# Side-chain recognition between a minibinder and a protein-tyrosine-phosphatase

The target was a protein-tyrosine-phosphatase from Actinomycetes.

Target sequence: MIHVTFVCTGNICRSPMAERIFAEHVRREGLGDRVRVTSAGTHGYHVGDGADPRTDKVLEAAGYPTGHRAAQVGDDHLSADLVVPLDTGHDRILARLGVPAERRRLLRSFDPRADGDSVPDPYYGDVTDFELVRDQIEAAVPGLLDWVREN

Starting minibinder sequence: MYEEFERYLEALYEVYLEAAEDKERGRATEERVERQEREIREAYRRMDELAKRSKLLREVMREVLNALIVEELEEVLESFRRRVRRLQ

Co-folded model of the target and the binder:
Amino acid sequence: MIHVTFVCTGNICRSPMAERIFAEHVRREGLGDRVRVTSAGTHGYHVGDGADPRTDKVLEAAGYPTGHRAAQVGDDHLSADLVVPLDTGHDRILARLGVPAERRRLLRSFDPRADGDSVPDPYYGDVTDFELVRDQIEAAVPGLLDWVREN
Amino acid sequence: MYEEFERYLEALYEVYLEAAEDKERGRATEERVERQEREIREAYRRMDELAKRSKLLREVMREVLNALIVEELEEVLESFRRRVRRLQ
Repeated sequence: MIHVTFVCTGNICRSPMAERIFAEHVRREGLGDRVRVTSAGTHGYHVGDGADPRTDKVLEAAGYPTGHRAAQVGDDHLSADLVVPLDTGHDRILARLGVPAERRRLLRSFDPRADGDSVPDPYYGDVTDFELVRDQIEAAVPGLLDWVREN
Repeated sequence: MYEEFERYLEALYEVYLEAAEDKERGRATEERVERQEREIREAYRRMDELAKRSKLLREVMREVLNALIVEELEEVLESFRRRVRRLQ
């Protein structure tokens, strides 16, 4: 089973959204028995919390499931076949934690039309910032699915 | 508000410094780590509450969350102190 994990700072905004969106597309494509999708945070101060209400709102509006509980990145996530940081800061932390470059790919690198490397942190913004995050994640899904099919 | 944020940021720095030294010296017992994690979580929570009310504190909070090592967190603390002094 292929393990893909998404990593952001607190695991309440960006990486839970990526997990839920990608897991749903994996299911829709009939890949659910072959692909395991998780997410985690580089920092643990939200561990055990649900996703940000605005994360859940934009997921629900687009028909994606909710119910995420925050986790801090651990050995299970670090050993994933693909570790997907949401921004360049997360990528640097993952490198320091020992994830080799061939297993780390920035989320937006899967979107050939992306105009930048990083998904912005929406935490201190409003729902439109969360909608932007959802749109950027969705734009990366075809590339992520291609990666899973090839690996 | 800035003085209160500074106190939590300083406490956060001190706990991370203690944790780093514990690891270097083989003192990272389960009990010490659990206490350190609780203190870190509380400091972040308090700082976050204050940051909701101030653009400056939100900027500093982003810097805190991007710090990867104790030295970077120390720089954030010192930079914050300088910023607050300029406002006064």

All structures and binding effects described here were predicted from modelled interfaces, not measured.

## The binder's second and third helices

The first variant changed the binder by R41V and A51E in helix 2 and L68Q in the loop after helix 3. The model could not place the starting design reliably on the target, so the original residues had no known partners. By the model, the variant was less likely to bind. It also lacked a dependable position, leaving no contacts to explain the decline, and the starting design remained the parent sequence.

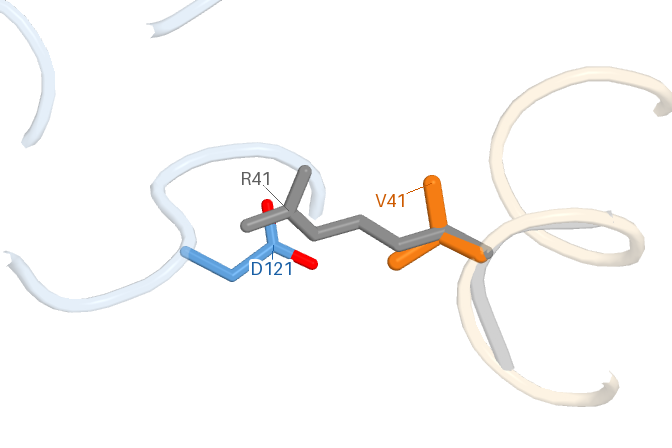
R41V near target D121, with the old binder laid onto the new pose; in close-ups the old side chain is gray, the new one orange and the target's residues blue. In every panel, a dashed line is a polar contact in that particular model; a bond that most other predictions lack is treated as absent in the text.

A51L in helix 2 was then combined with R58F and R62W in helix 3, again at sites with no established contacts. Predicted binding became less likely. The variant had traded an alanine and two charged residues for large hydrophobic ones, but this added greasy surface produced no definite binding mode.

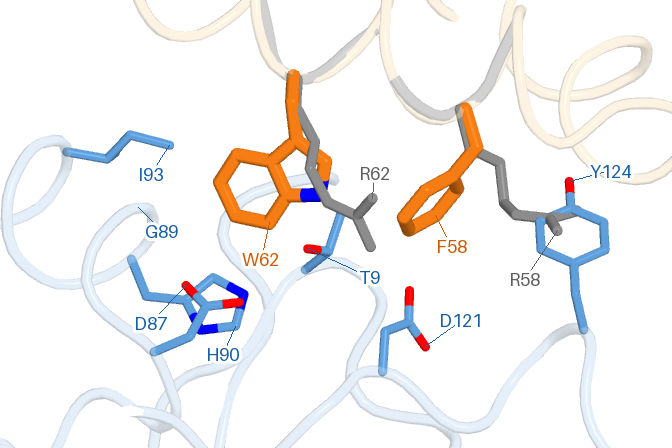
R58F and R62W near target D87, H90, I93 and Y124, with the old binder laid onto the new pose.

L65V shortened a helix 3 leucine whose partners were unknown. The model judged the variant about as likely to bind as the parent sequence. Its placement stayed uncertain, and the substitution was not kept.

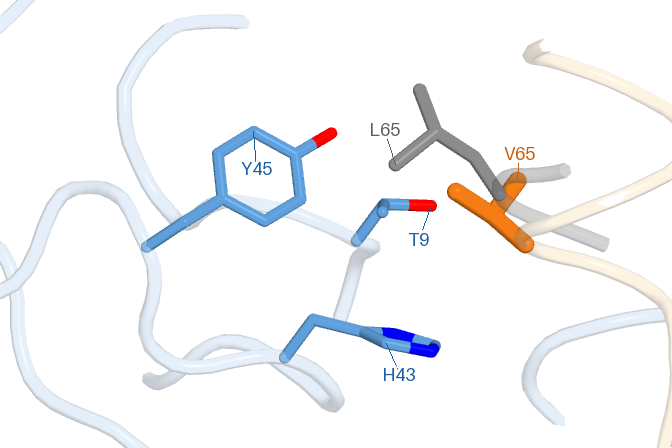
L65V with target T9, H43 and Y45.

M61I put a branched side chain in place of a flexible methionine, also in helix 3 and without assigned contacts. The modelled likelihood of binding hardly moved. No clear interface emerged from this exchange of similarly sized hydrophobic residues.

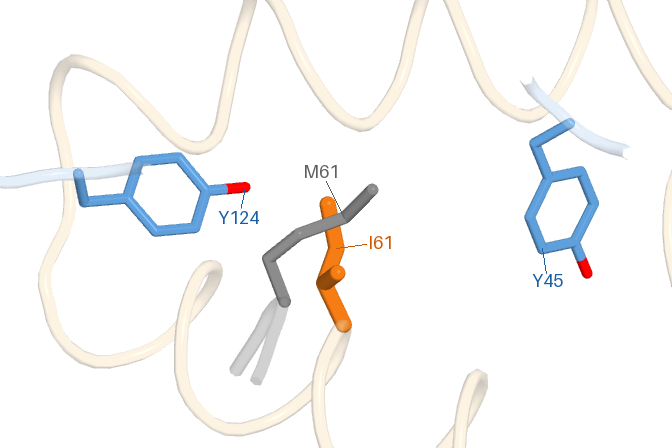
M61I with target Y45 and Y124.

L65M returned to the unplaced leucine with a longer, unbranched side chain. Binding was predicted to be about as likely as before. This time the model did settle on a position, with M65 against target T9, H43 and Y45 and a backbone hydrogen bond to H43. Methionine appeared to fit there, but offered no advantage, and the parent sequence kept its leucine.

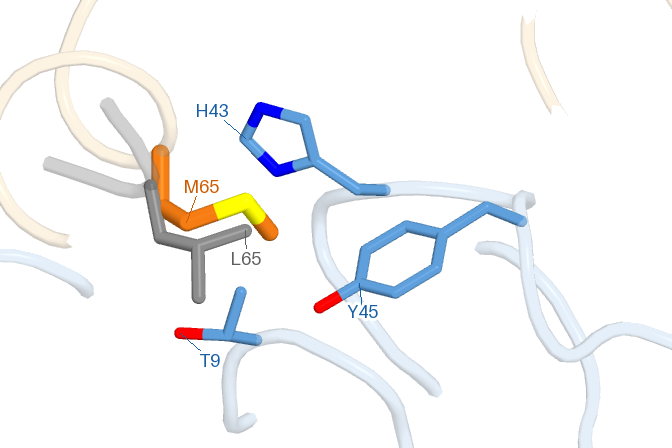
L65M with target T9, H43 and Y45.

Y44D in helix 2 was paired with L65V, neither original residue having a defined contact. This variant was less likely to bind, by the model, and could not be positioned reliably. Since L65V alone had been neutral, the likelier cause was the exchange of an aromatic ring for a short, charged aspartate at binder position 44.

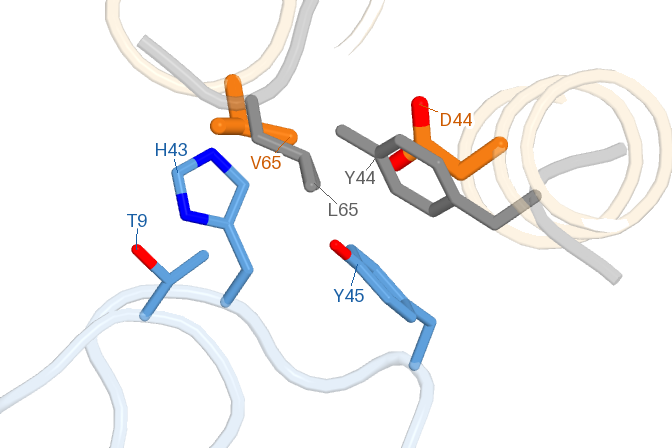
L65V and Y44D with target T9, H43 and Y45.

## Contacts with target Y45 and the helix around I93

Y16A in helix 1, Y44I and L68F changed three binder residues with no established partners in the parent sequence. Together they left the predicted chance of binding about the same and were not retained. The variant did have a defined position: I44 rested on target Y45, F68 lay against target I93 and L97, and A16 made no lasting contact. Positions 44 and 68 thus seemed to face surfaces that could accept hydrophobic side chains.

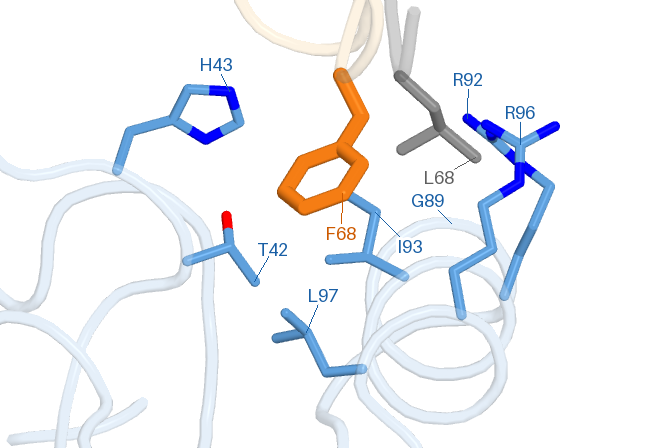
L68F with target residues including H43, I93, R96 and L97.

Y16W and Y44F replaced the same two unplaced binder tyrosines with other aromatic residues. The model found the variant neither more nor less likely to bind. F44 leaned on target Y45, which W16 only grazed. Taken with the isoleucine result, this suggested that position 44 could meet the target's ring without a hydroxyl group.

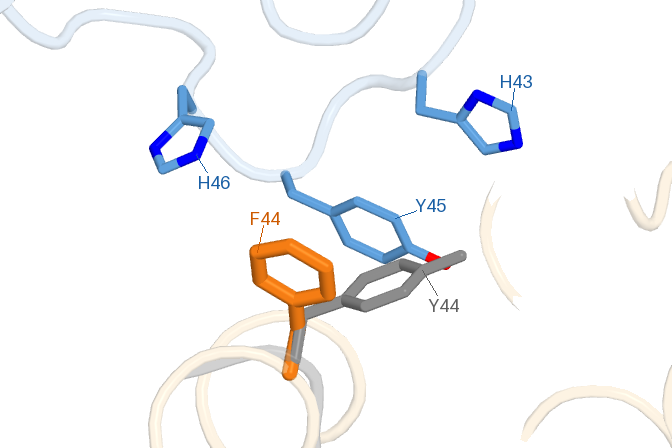
Y44F with target H43, Y45 and H46.

N66L replaced a polar helix 3 residue that had no known contact. The variant was more likely to bind, by the model, and became the parent sequence. L66 sat against target G89 and made a backbone hydrogen bond to target R92. Glycine leaves an exposed patch on a helix, and leucine could probably cover it without the cost of stripping water from an asparagine amide. Leucine also favors helices, which may have steadied this part of the binder.

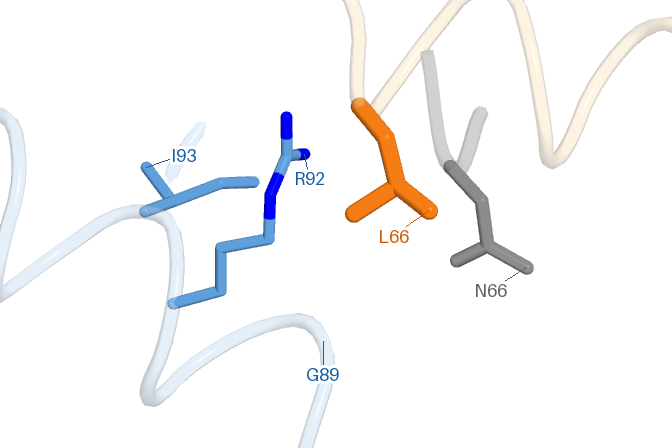
N66L with target G89, R92 and I93.

R41H, R45T and L68Y were made together. In the new parent sequence, binder R41 touched target G44 and hydrogen-bonded to target Q72. Binder R45 lay along target Y45, hydrogen-bonded to its backbone and formed a salt bridge with target D49, while binder L68 met target I93 and R96. The model rated the variant less likely to bind.

H41 rested on target Y45 and Y68 reached target H43, I93 and L97, but T45 had no stable partner. Elsewhere, binder A51 and M61 gained contact with target Y124, and binder I69 with target R96. Binder D48 lost its packing with target Y45, and binder K52 its hold on target Y123. The missing arginine interactions may have outweighed the gains, although no substitution was isolated.

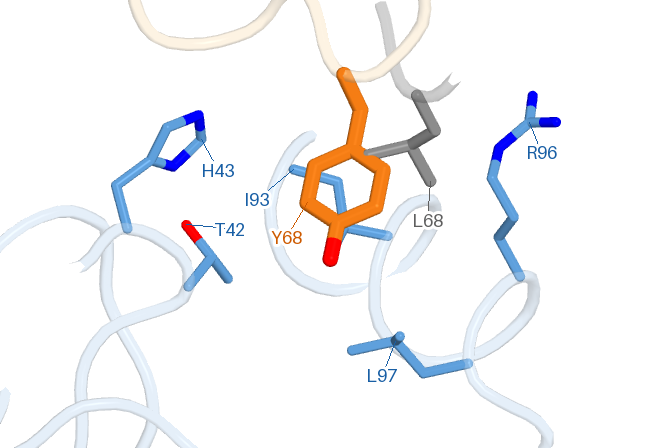
L68Y with target T42, H43, I93, R96 and L97.

## The target's tyrosine loops and arginine pair

Y16L was combined with D48E in helix 2. Binder Y16 had no persistent contact, whereas binder D48 nestled against target Y45 and Y123 and hydrogen-bonded to Y123 and Y124. The prediction was that this variant was far less likely to bind. It lost its defined position on the target, so contacts could not show whether either substitution, or only their combination, was responsible.

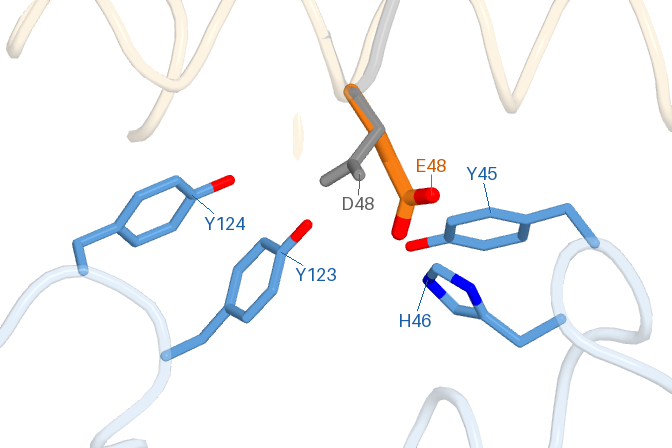
D48E with target Y45, H46, Y123 and Y124, the variant laid onto the earlier design's pose.

L66M and L68E altered the binder residues facing the target helix. L66 had covered target G89 with a backbone hydrogen bond to R92, and L68 had touched target I93 and R96. Binding became less likely in the model, and the placement was uncertain. Glutamate may have suited the nonpolar I93 poorly despite the nearby arginine, but methionine at position 66 could also have contributed.

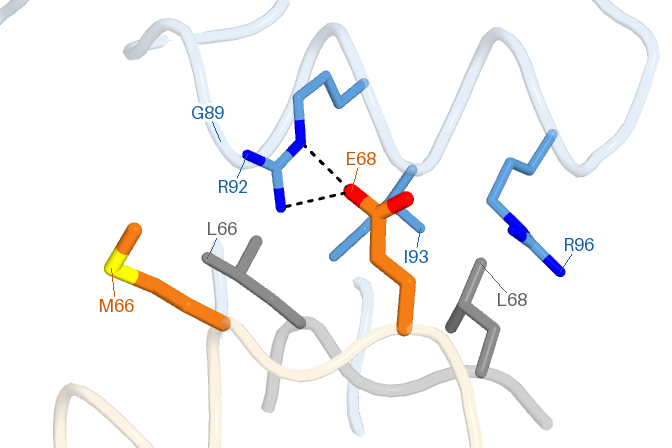
L68E and L66M with target G89, R92, I93 and R96.

Y44R came with E72M in helix 4. Binder Y44 had rested on target H43 and Y45, and binder E72 had formed salt bridges with target R92 and R96. By the model, the variant was far less likely to bind, and no reliable complex was found. Methionine could not pair with the target's arginines, and position 44 had again received a charge where hydrophobic residues had been tolerated. Either change could plausibly have done the damage.

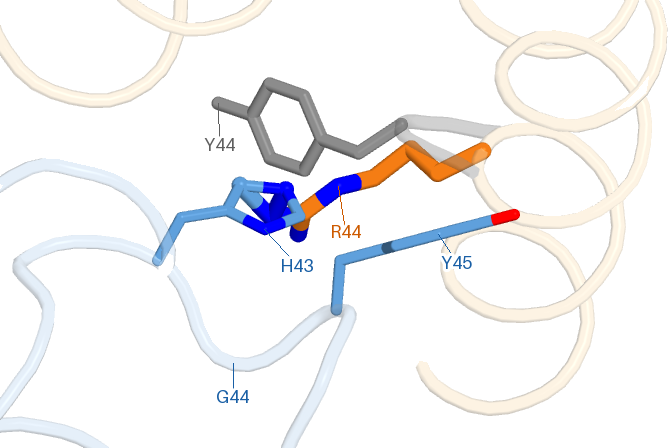
Y44R with target H43, G44 and Y45.

D48E was next paired with L68W. Binder D48 had engaged target Y45, Y123 and Y124, and binder L68 had lain against target I93 and R96. This variant was far more likely to bind, according to the model, and both substitutions entered the parent sequence.

E48 packed against and hydrogen-bonded to target Y45, H46 and Y123, with a backbone hydrogen bond to Y124. W68 spread over target R96 and L97. Binder R41 moved from target G44 and Q72 to Y45, and binder A51 met target Y124. Glutamate's extra methylene may have helped it span the two tyrosine loops, while the broad indole suited an arginine beside a leucine. Neither could be credited alone: D48E had fared very badly alongside Y16L, and the earlier variants with aromatic residues at position 68 had brought no gain.

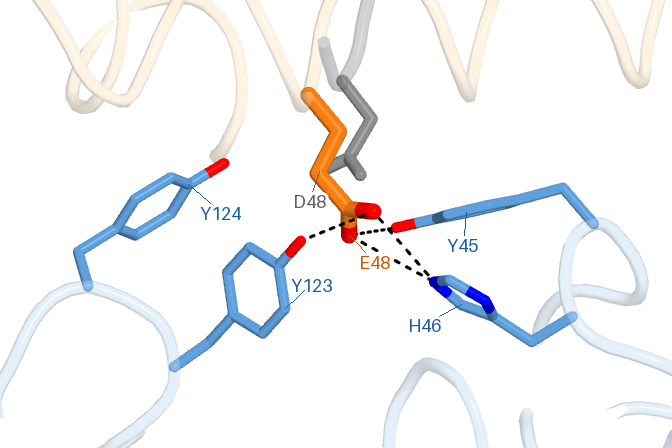
D48E with target Y45, H46, Y123 and Y124.

## Contacts with target D49 and Y124

R45D reversed the charge of the binder arginine that lay on target Y45, hydrogen-bonded to its backbone and paired with target D49. Modelled binding became far less likely, and the binder no longer had a dependable position. Aspartate probably repelled D49 and, like the earlier threonine, lacked the reach and guanidinium group needed for arginine's interactions.

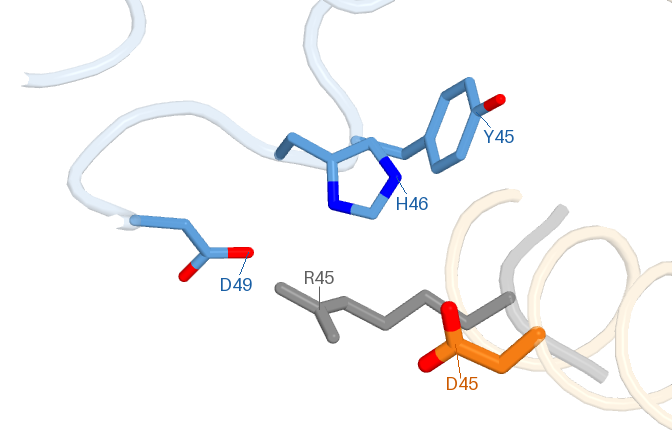
R45D with target Y45, H46 and D49.

A51F enlarged the binder alanine that touched target Y124. The model considered this variant far less likely to bind and could not place it with any certainty. A methyl group already reached the tyrosine, so a phenyl ring probably crowded the interface. The earlier variants carrying glutamate or leucine here had also declined, though both held other substitutions and came from a different parent sequence.

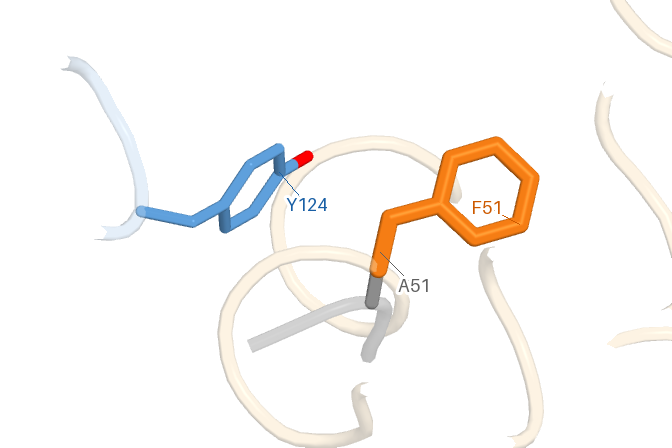
A51F with target Y124, the variant laid onto the earlier design's pose.

L9A and L17K in helix 1 accompanied M61F. Neither binder leucine had a lasting target contact, and binder M61 only brushed target Y45 and Y124. The variant proved more likely to bind, by the model, and all three substitutions were kept. A9 and K17 still had no regular partners, and F61 remained marginal against the same tyrosines. Binder L66 gained a backbone hydrogen bond to target R96, perhaps through a small shift of the helices, but the contacts did not clearly explain the improvement.

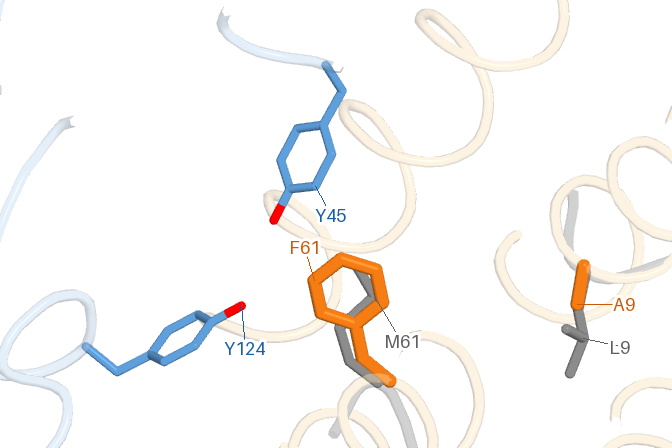
M61F and L9A with target Y45 and Y124.

## What the target wanted from a binder

The best design carried L9A, L17K, D48E, M61F, N66L and L68W. By the model, it was far more likely to bind than the starting design, and its interface was predicted with confidence.

Final minibinder sequence: MYEEFERYAEALYEVYKEAAEDKERGRATEERVERQEREIREAYRRMEELAKRSKLLREVFREVLLAWIVEELEEVLESFRRRVRRLQ

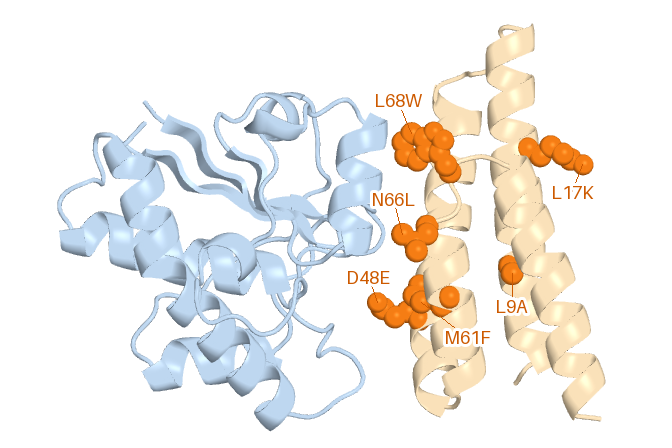
The whole final complex, with the target pale blue, the binder pale orange and the side chains that differ from the start shown as orange spheres.

At the target's Y45 loop, the predictions favored long, positively charged side chains. Binder R41 and R45 both lay against Y45, hydrogen-bonded to the loop's backbone and formed salt bridges with D49. Binder position 44 suited an aromatic or hydrophobic residue facing target Y45. Glutamate at position 48, in the company of W68, linked target Y45 and H46 to Y123 and Y124. A small alanine at position 51 left room for target Y124, which binder K52 and R58 also touched.

Elsewhere, the predictions favored mostly hydrophobic coverage: leucine or methionine at binder position 65 against target T9 and H43, leucine at 66 over target G89 and I93, and tryptophan at 68 over target R96 and L97. Binder E72 supplied a negative charge beside that patch, pairing with R96.

The clearest changes to avoid, by the model, were a negative charge at binder position 45 and bulk at 51. Variants with a charge at 44, glutamine or glutamate at 68, or no acid at 72 were also disfavored, though that evidence came only from combined substitutions.